The target is the liver-like fatty acid-binding protein from Asteroidea.

Target sequence: MAQFNGKYKLDPDNSQNLEEFMKALGVSEEMRKIGSSVVPEVTIETADGKHFKMTTVTTYTTVVVEFNLGEEQEITTADGRKTKNVYTLDGTTLKHVETPADGNGPTATYNRTLNAAGDIEMVMTTGSVVAKRLYKKL

Starting minibinder sequence: GLSFEELIELARRLVLAAFSKANGLPESRYEVLRDFLEEIARDYRENFDPGLDPRENMLRAILRVMERRERRRQ

Co-folded model of the target and the binder:
């Protein structure tokens, strides 16, 4: 199933509650400014509908995430945190749950839903805080 | 003080952490432009505030460099 395959660009004018989401994750003011100042392009690739590669490019960075649906993977982030990550597919929604591996800190959920236009609506949740971003299909 | 390469590494970690949180990216493989990181490390040294810890100094250096690069694009 290759429904997500393609390239997408963040619509910087269509974000809701991002600041509150990042605050709820404990992100400092300077870190929030840094993180929200870029306009990423994301390429999503899968050949078999089970293994996914997501490549995110900004002016300054390239980040590649590879995952298998339903498989927990532990990642040590660049800032030294260990997280457990699970991706699953529910209809047109690619669900991603990120949990601190040591139990210290909040769980974050990043759910990507294809809409009728073929864009990705990303819903980001931690606790009761919900943020939304839109990635336009290129 | 921190060596130039330690400053490069601190900058890389903070840039990636900031982008990760905003965009849902657990980093498994990553690249940050080296010339960007080098400019940040130089800015850190040139504008070091001994009243702030290394993390705070670095975050401010990252922001100054990003603002400077954005102005150059205009």
């Amino acid at each position: 199933m290759a429904q997500f395959n393609g390239k997408y660009k963040l619509d910087p004018d269509n974000s809701q509650n991002l600041e509150e989401f990042m605050k709820a994750l404990g992100v400092s003011e300077e870190m929030r400014k840094i993180g929200s100042s870029v306009v990423p392009e994301v390429t999503i690739e899968t050949a078999d509908g089970k293994h996914f590669k997501m490549t995110t490019v900004t002016t300054y960075t390239t980040v590649v995430v590879e995952f298998n649906l339903g498989e927990e993977q532990e990642i040590t982030t660049a800032d030294g945190r260990k997280t457990k990550n699970v991706y699953t597919l529910d209809g047109t929604t690619l669900k991603h749950v990120e949990t601190p591996a040591d139990g210290n800190g909040p769980t974050a959920t990043y759910n990507r839903t294809l809409n009728a236009a073929g864009d990705i609506e990303m819903v980001m949740t931690t606790g009761s805080v919900v943020a939304k971003r839109l990635y336009k299909k290129l | 003080g921190l060596s130039f390469e330690e400053l490069i590494e601190l900058a890389r970690r903070l840039v990636l952490a900031a982008f990760s949180k905003a965009n849902g990216l657990p980093e498994s493989r990553y690249e940050v432009l080296r010339d960007f990181l080098e400019e940040i490390a130089r800015d850190y040294r040139e504008n070091f505030d001994p009243g702030l810890d290394p993390r705070e100094n670095m975050l401010r250096a990252i922001l100054r460099v990003m603002e400077r690069r954005e102005r150059r694009r205009q």

All structures and binding effects here are computed estimates, and none has been tested experimentally.

## Step 1: E27R and I62M

Judged against the starting sequence, E27R with I62M confers greatly diminished predicted binding. In the binder's loop, E27 rests against target T77, whereas arginine lies against target V63 and A78. In helix 3, methionine keeps the contact I62 makes with target I34. Elsewhere, binder A17 loses target D79, and binder K21 gains a backbone hydrogen bond to target Y110. The charge reversal may unsettle the loop, but its effect cannot be separated from that of I62M. Neither is kept.

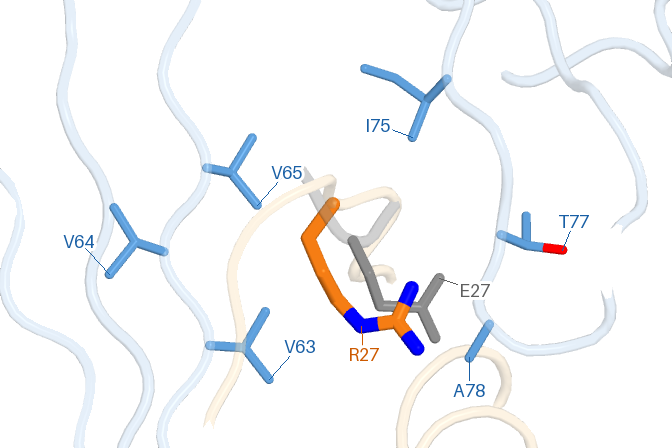
E27R near target V63, I75, T77 and A78, with the old side chain in gray, the new one in orange and target residues in blue. In every panel, a dashed line is a polar contact in that particular model; a bond that most other predictions lack is treated as absent in the text.

## Step 2: L25T

Predicted affinity following L25T turns out much lower. Binder L25 sits in the loop and fits against T56 and V63 on the target's strands. With threonine, the binder cannot be placed reliably, so its new contacts are unknown. A shorter, more polar side chain plausibly fails to cover this patch. The parent sequence keeps leucine.

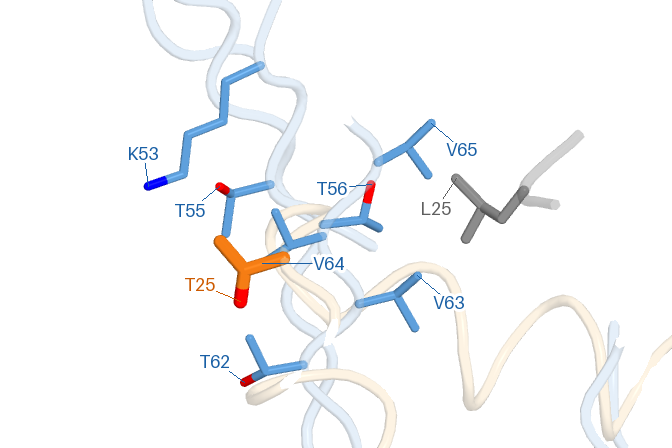
L25T overlaid on the parent's pose, near target T56 and V63.

## Step 3: E31P

The prediction for E31P is essentially unaltered binding. E31, in the binder's strand, pairs backbone to backbone with target T62. Proline, which has no amide hydrogen, loses that pairing but forms a backbone hydrogen bond to target T61. Binder Y30 gains contact with target V63 and V64 and takes over from binder S28 in bonding to the V64 backbone. Gains and losses appear to cancel, and E31 stays.

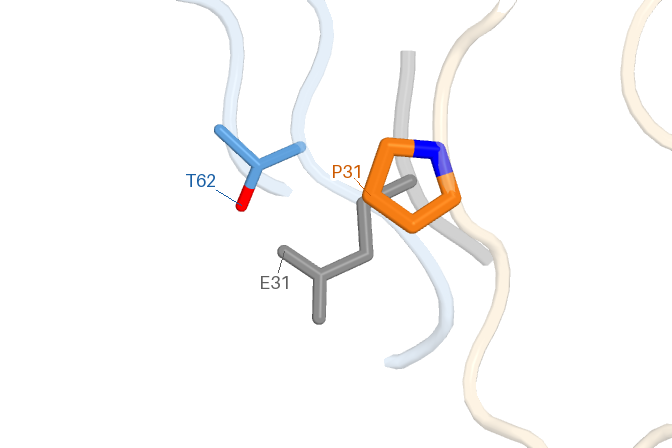
E31P beside target T62.

## Step 4: F36M

Relative to the parent sequence, F36M sharply diminishes modelled binding. Both side chains reach from helix 2 to target Y60, so the contacts alone do not explain the drop. One possibility is that a rigid aromatic ring supports the tyrosine better than flexible methionine does. F36 is retained.

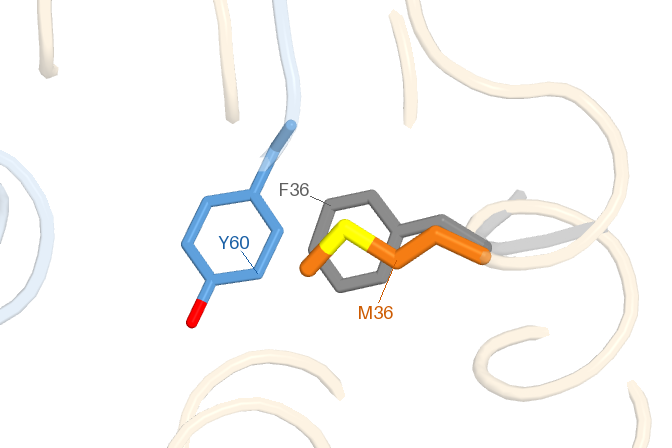
F36M beside target Y60.

## Step 5: L14I and R69P

Computed affinity following L14I and R69P turns out lower. In helix 1, L14 only grazes target M31, and isoleucine grazes both M31 and I34. In helix 3, R69 brushes target Y60, while proline has no lasting partner, although binder R71 gains a backbone hydrogen bond to Y60. Proline could distort the end of its helix, and a branched isoleucine could also alter the fold, but neither is tested alone. Both are dropped.

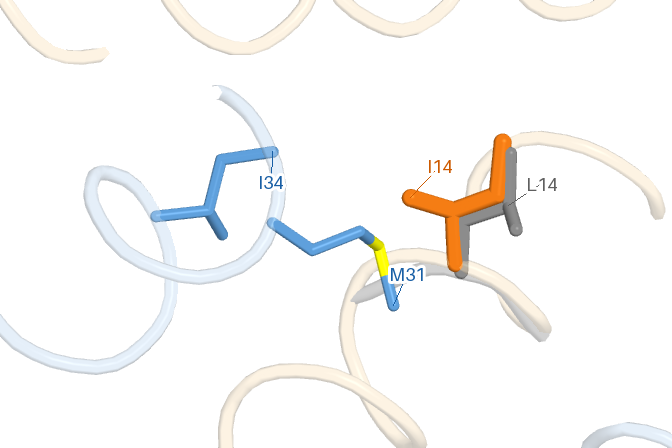
L14I near target M31 and I34.

## Step 6: A17R and G24L

For A17R with G24L, the model indicates severely impaired binding. Binder A17, in helix 1, lies against target D79, and loop residue G24 lightly approaches target H96, Y110 and R112. The variant has no dependable placement. Both substitutions add bulk where the parent has very little, so crowding is a reasonable inference, though either could be responsible. The parent sequence stands.

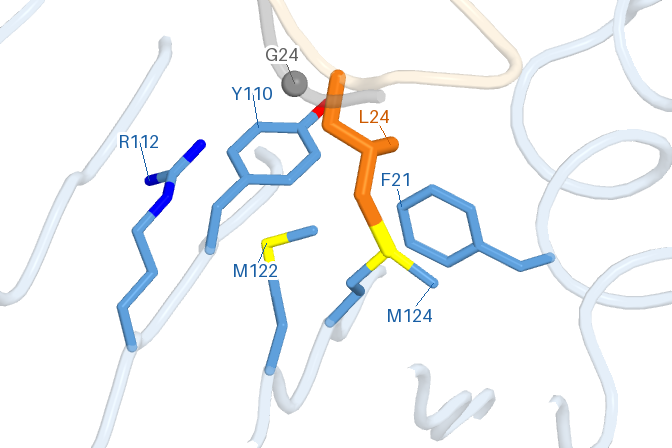
G24L among target F21, Y110, R112, M122 and M124.

## Step 7: N23V and M66V

Against the parent sequence, N23V with M66V confers diminished predicted binding. Binder N23, at the end of helix 1, hydrogen bonds to target R133 and Y135. Valine's side chain cannot do so and instead meets target P40. In helix 3, M66 spans target I34 and Y60, while the shorter valine hardly reaches target S37 and Y60. New contacts from binder R69 and E70 to Y60 apparently do not compensate. The lost polar bonds, the lost reach or both may matter, and neither substitution is kept.

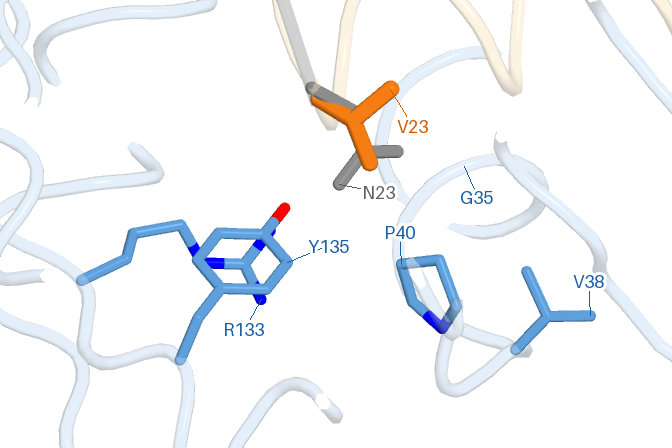
N23V near target P40, R133 and Y135.

## Step 8: V32A

Affinity following V32A is predicted to be lower. From the binder's strand, V32 presses against target T61, whereas alanine only skims Y60 and T61. Binder L16 picks up T61 and binder Y30 meets target V63, but removing two methyl groups probably leaves the strand less snugly seated. Valine stays.

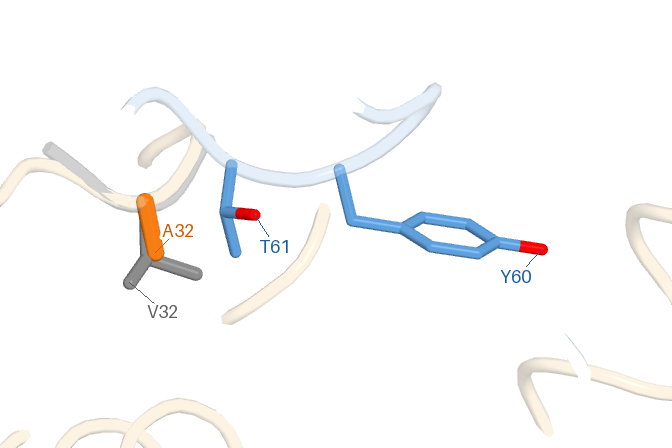
V32A beside target Y60 and T61.

## Step 9: E56K

The prediction for E56K is improved binding. E56, in helix 3, has no persistent contact with the target. Lysine lies along target E30 and forms a salt bridge with it. The gain likely comes from offering a positive charge, in place of a negative one, to this acidic spot on the target's helix. E56K enters the parent sequence.

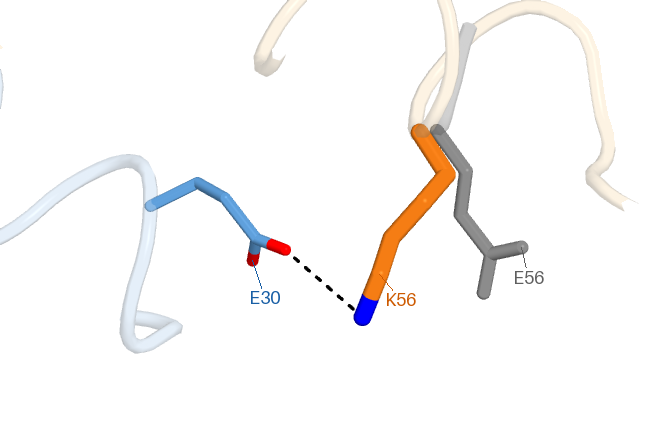
E56K beside target E30.

## Step 10: F36M

Judged against the parent sequence that now carries K56, F36M confers greatly diminished predicted binding. Methionine again preserves contact with target Y60, and binder E27 gains contact with target T77. Neither observation explains the loss, but seeing it in both backgrounds supports the idea that the aromatic ring matters. F36 remains.

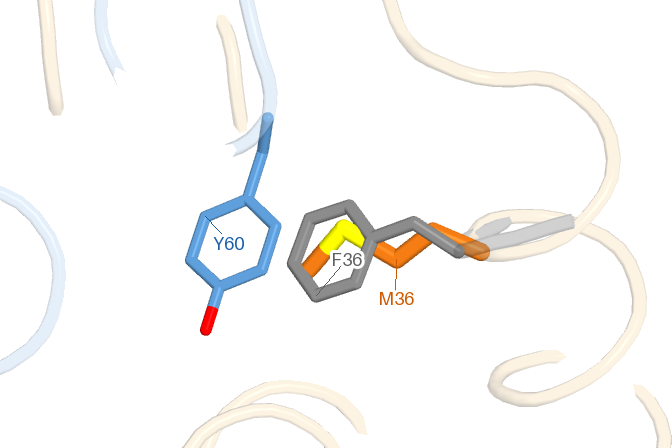
F36M in the K56 background, beside target Y60.

## Step 11: E27I

Modelled affinity following E27I turns out higher. In the current parent, loop residue E27 hydrogen bonds to the backbone of target A78, while isoleucine settles against target V63. The gain comes despite binder R13 losing its packing against A78 and binder S28 losing its bond to target V64. A compact nonpolar side chain probably suits V63. Arginine also reaches that valine in step 1, but brings a charge and comes with a second substitution. E27I is carried forward.

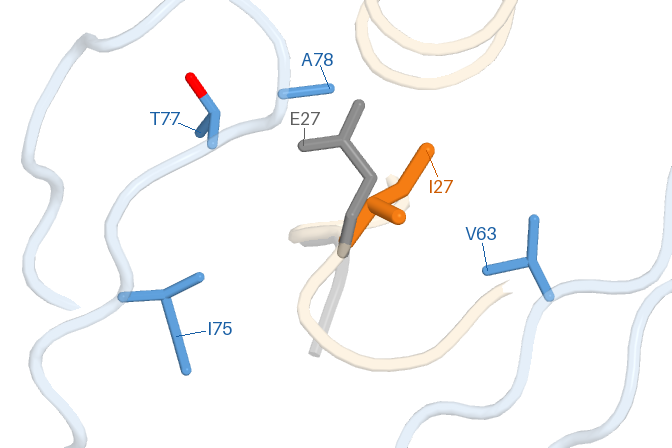
E27I among target V63, I75, T77 and A78.

## Step 12: P26S and L59E

For P26S with L59E, the model indicates impaired binding. Loop residue P26 nestles against target I75, N85 and H96, and serine trades this for hydrogen bonds to target N85, H96 and E98. In helix 3, glutamate keeps the contacts L59 has with target E30 and M31 and bonds to target S28, but puts a negative charge near E30. Binder G24 and S28 also gain backbone bonds to the target. Charge repulsion, a looser loop or the cost of burying polar groups may outweigh these additions. Both substitutions are dropped.

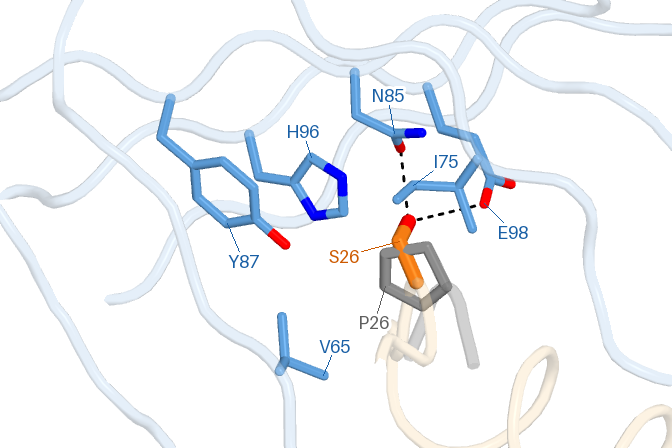
P26S near target I75, N85, H96 and E98.

## Step 13: K21R and N23H

Compared with the parent sequence, K21R with N23H confers improved predicted binding. Both sit in helix 1. K21 touches target V27, and arginine keeps this while adding contact with target L25 and R81 and a hydrogen bond to the backbone of target L25. Its positive charge remains close to R81.

Histidine preserves the bond N23 makes to target R133 and gives up the one to Y135. It also bonds to the backbone of target G35 and rests against target V38 and P40. Both larger side chains seem to fill more space while still hydrogen bonding, though their separate contributions are unknown. The pair joins the parent sequence.

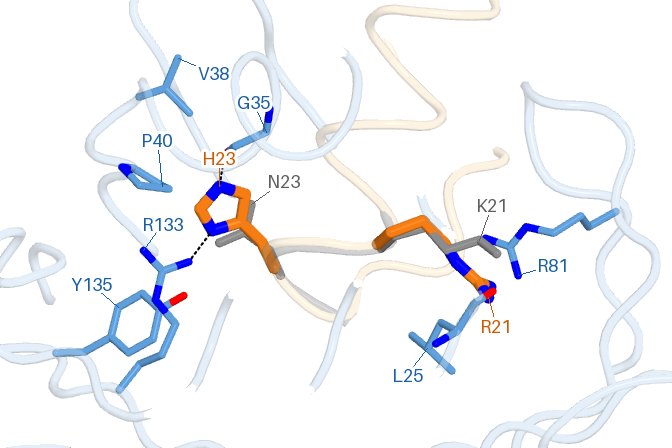
K21R and N23H among target L25, G35, V38, P40, R81, R133 and Y135.

## Step 14: E31T

Expected affinity following E31T is about unchanged. Threonine keeps the strand's backbone pairing with target T62, and binder R29 no longer sits near the like charge of target K53. Together with E31P, this suggests that the side chain at position 31 contributes little. The parent keeps E31.

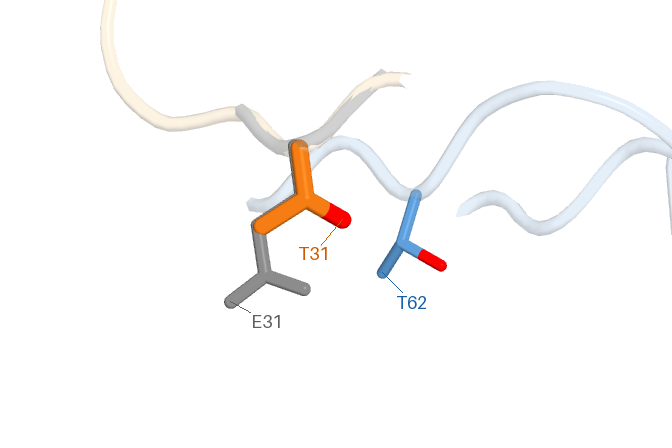
E31T beside target T62.

## Step 15: R60L

The prediction for R60L is practically unaltered binding. Arginine and leucine alike make only glancing contact from helix 3 with target E30. Unlike binder K56, this position appears too peripheral for its charge to matter much. R60 stays.

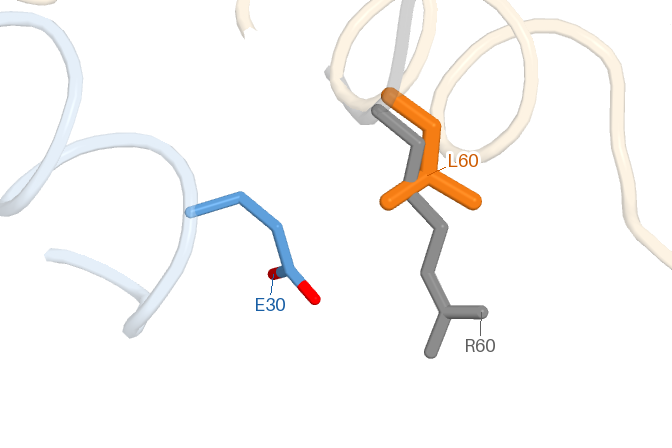
R60L near target E30.

## Step 16: F19M

Judged against the parent sequence, F19M confers no clear change in modelled binding. F19, in helix 1, touches target I34, G35, V38, T58 and T61, and methionine retains only the two threonines. Binder L25 loses target V63, while binder S28 and R69 gain target I75 and Y60, respectively. These gains may compensate, but the contacts do not fully explain the tolerance. F19 is retained.

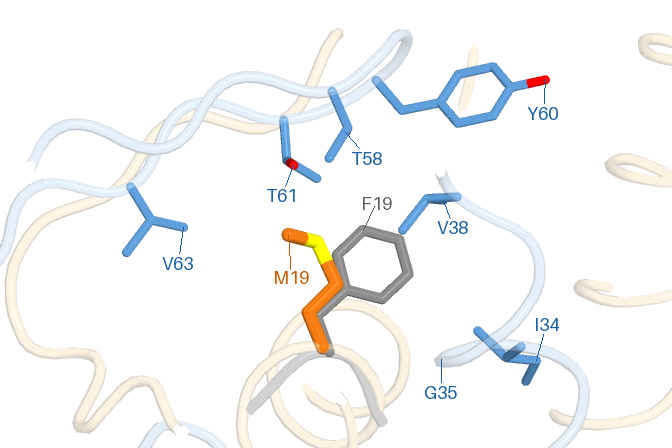
F19M among target I34, G35, V38, T58 and T61.

## The final design

The best design carries K21R, N23H, E27I and E56K. It is predicted to bind far better than the starting sequence, and its interface is modelled with confidence.

Final sequence: GLSFEELIELARRLVLAAFSRAHGLPISRYEVLRDFLEEIARDYRENFDPGLDPRKNMLRAILRVMERRERRRQ

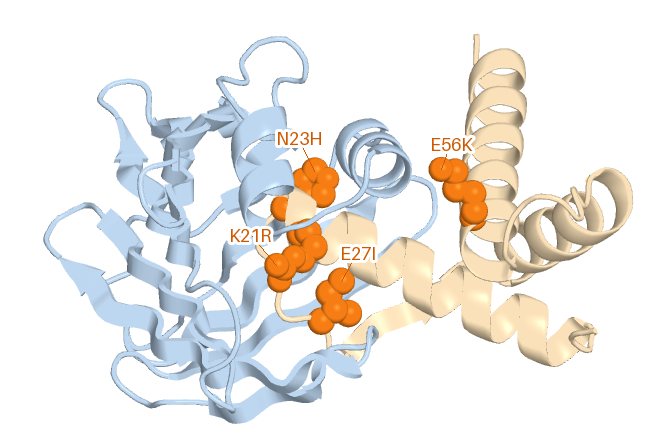
The final complex, with the target in pale blue, the binder in pale orange and side chains that differ from the start as orange spheres.

## What the target wants

In binder helix 1, the predictions favor a large nonpolar residue at 19, either phenylalanine or methionine, and the R21 and H23 pair, which combines packing with hydrogen bonds. In the loop, they favor nonpolar L25 and I27 against target V63, with P26 retained between them. The binder's strand pairs through its backbone with target T62 and V64, tolerating change at 31 but preferring valine to alanine at 32. Target Y60 is best served by aromatic F36. In helix 3, K56 complements target E30, while L59, I62, L63 and M66 cover the target's helix around M31 and I34.

The clearest substitutions to avoid are L25T, F36M and, less severely, V32A. Evidence from pairs alone also cautions against bulk at binder positions 17 and 24, valine at 23 and 66, arginine at 27, proline in helix 3, and serine at 26 together with an acid facing target E30. Extra hydrogen bonds alone do not guarantee better predicted binding.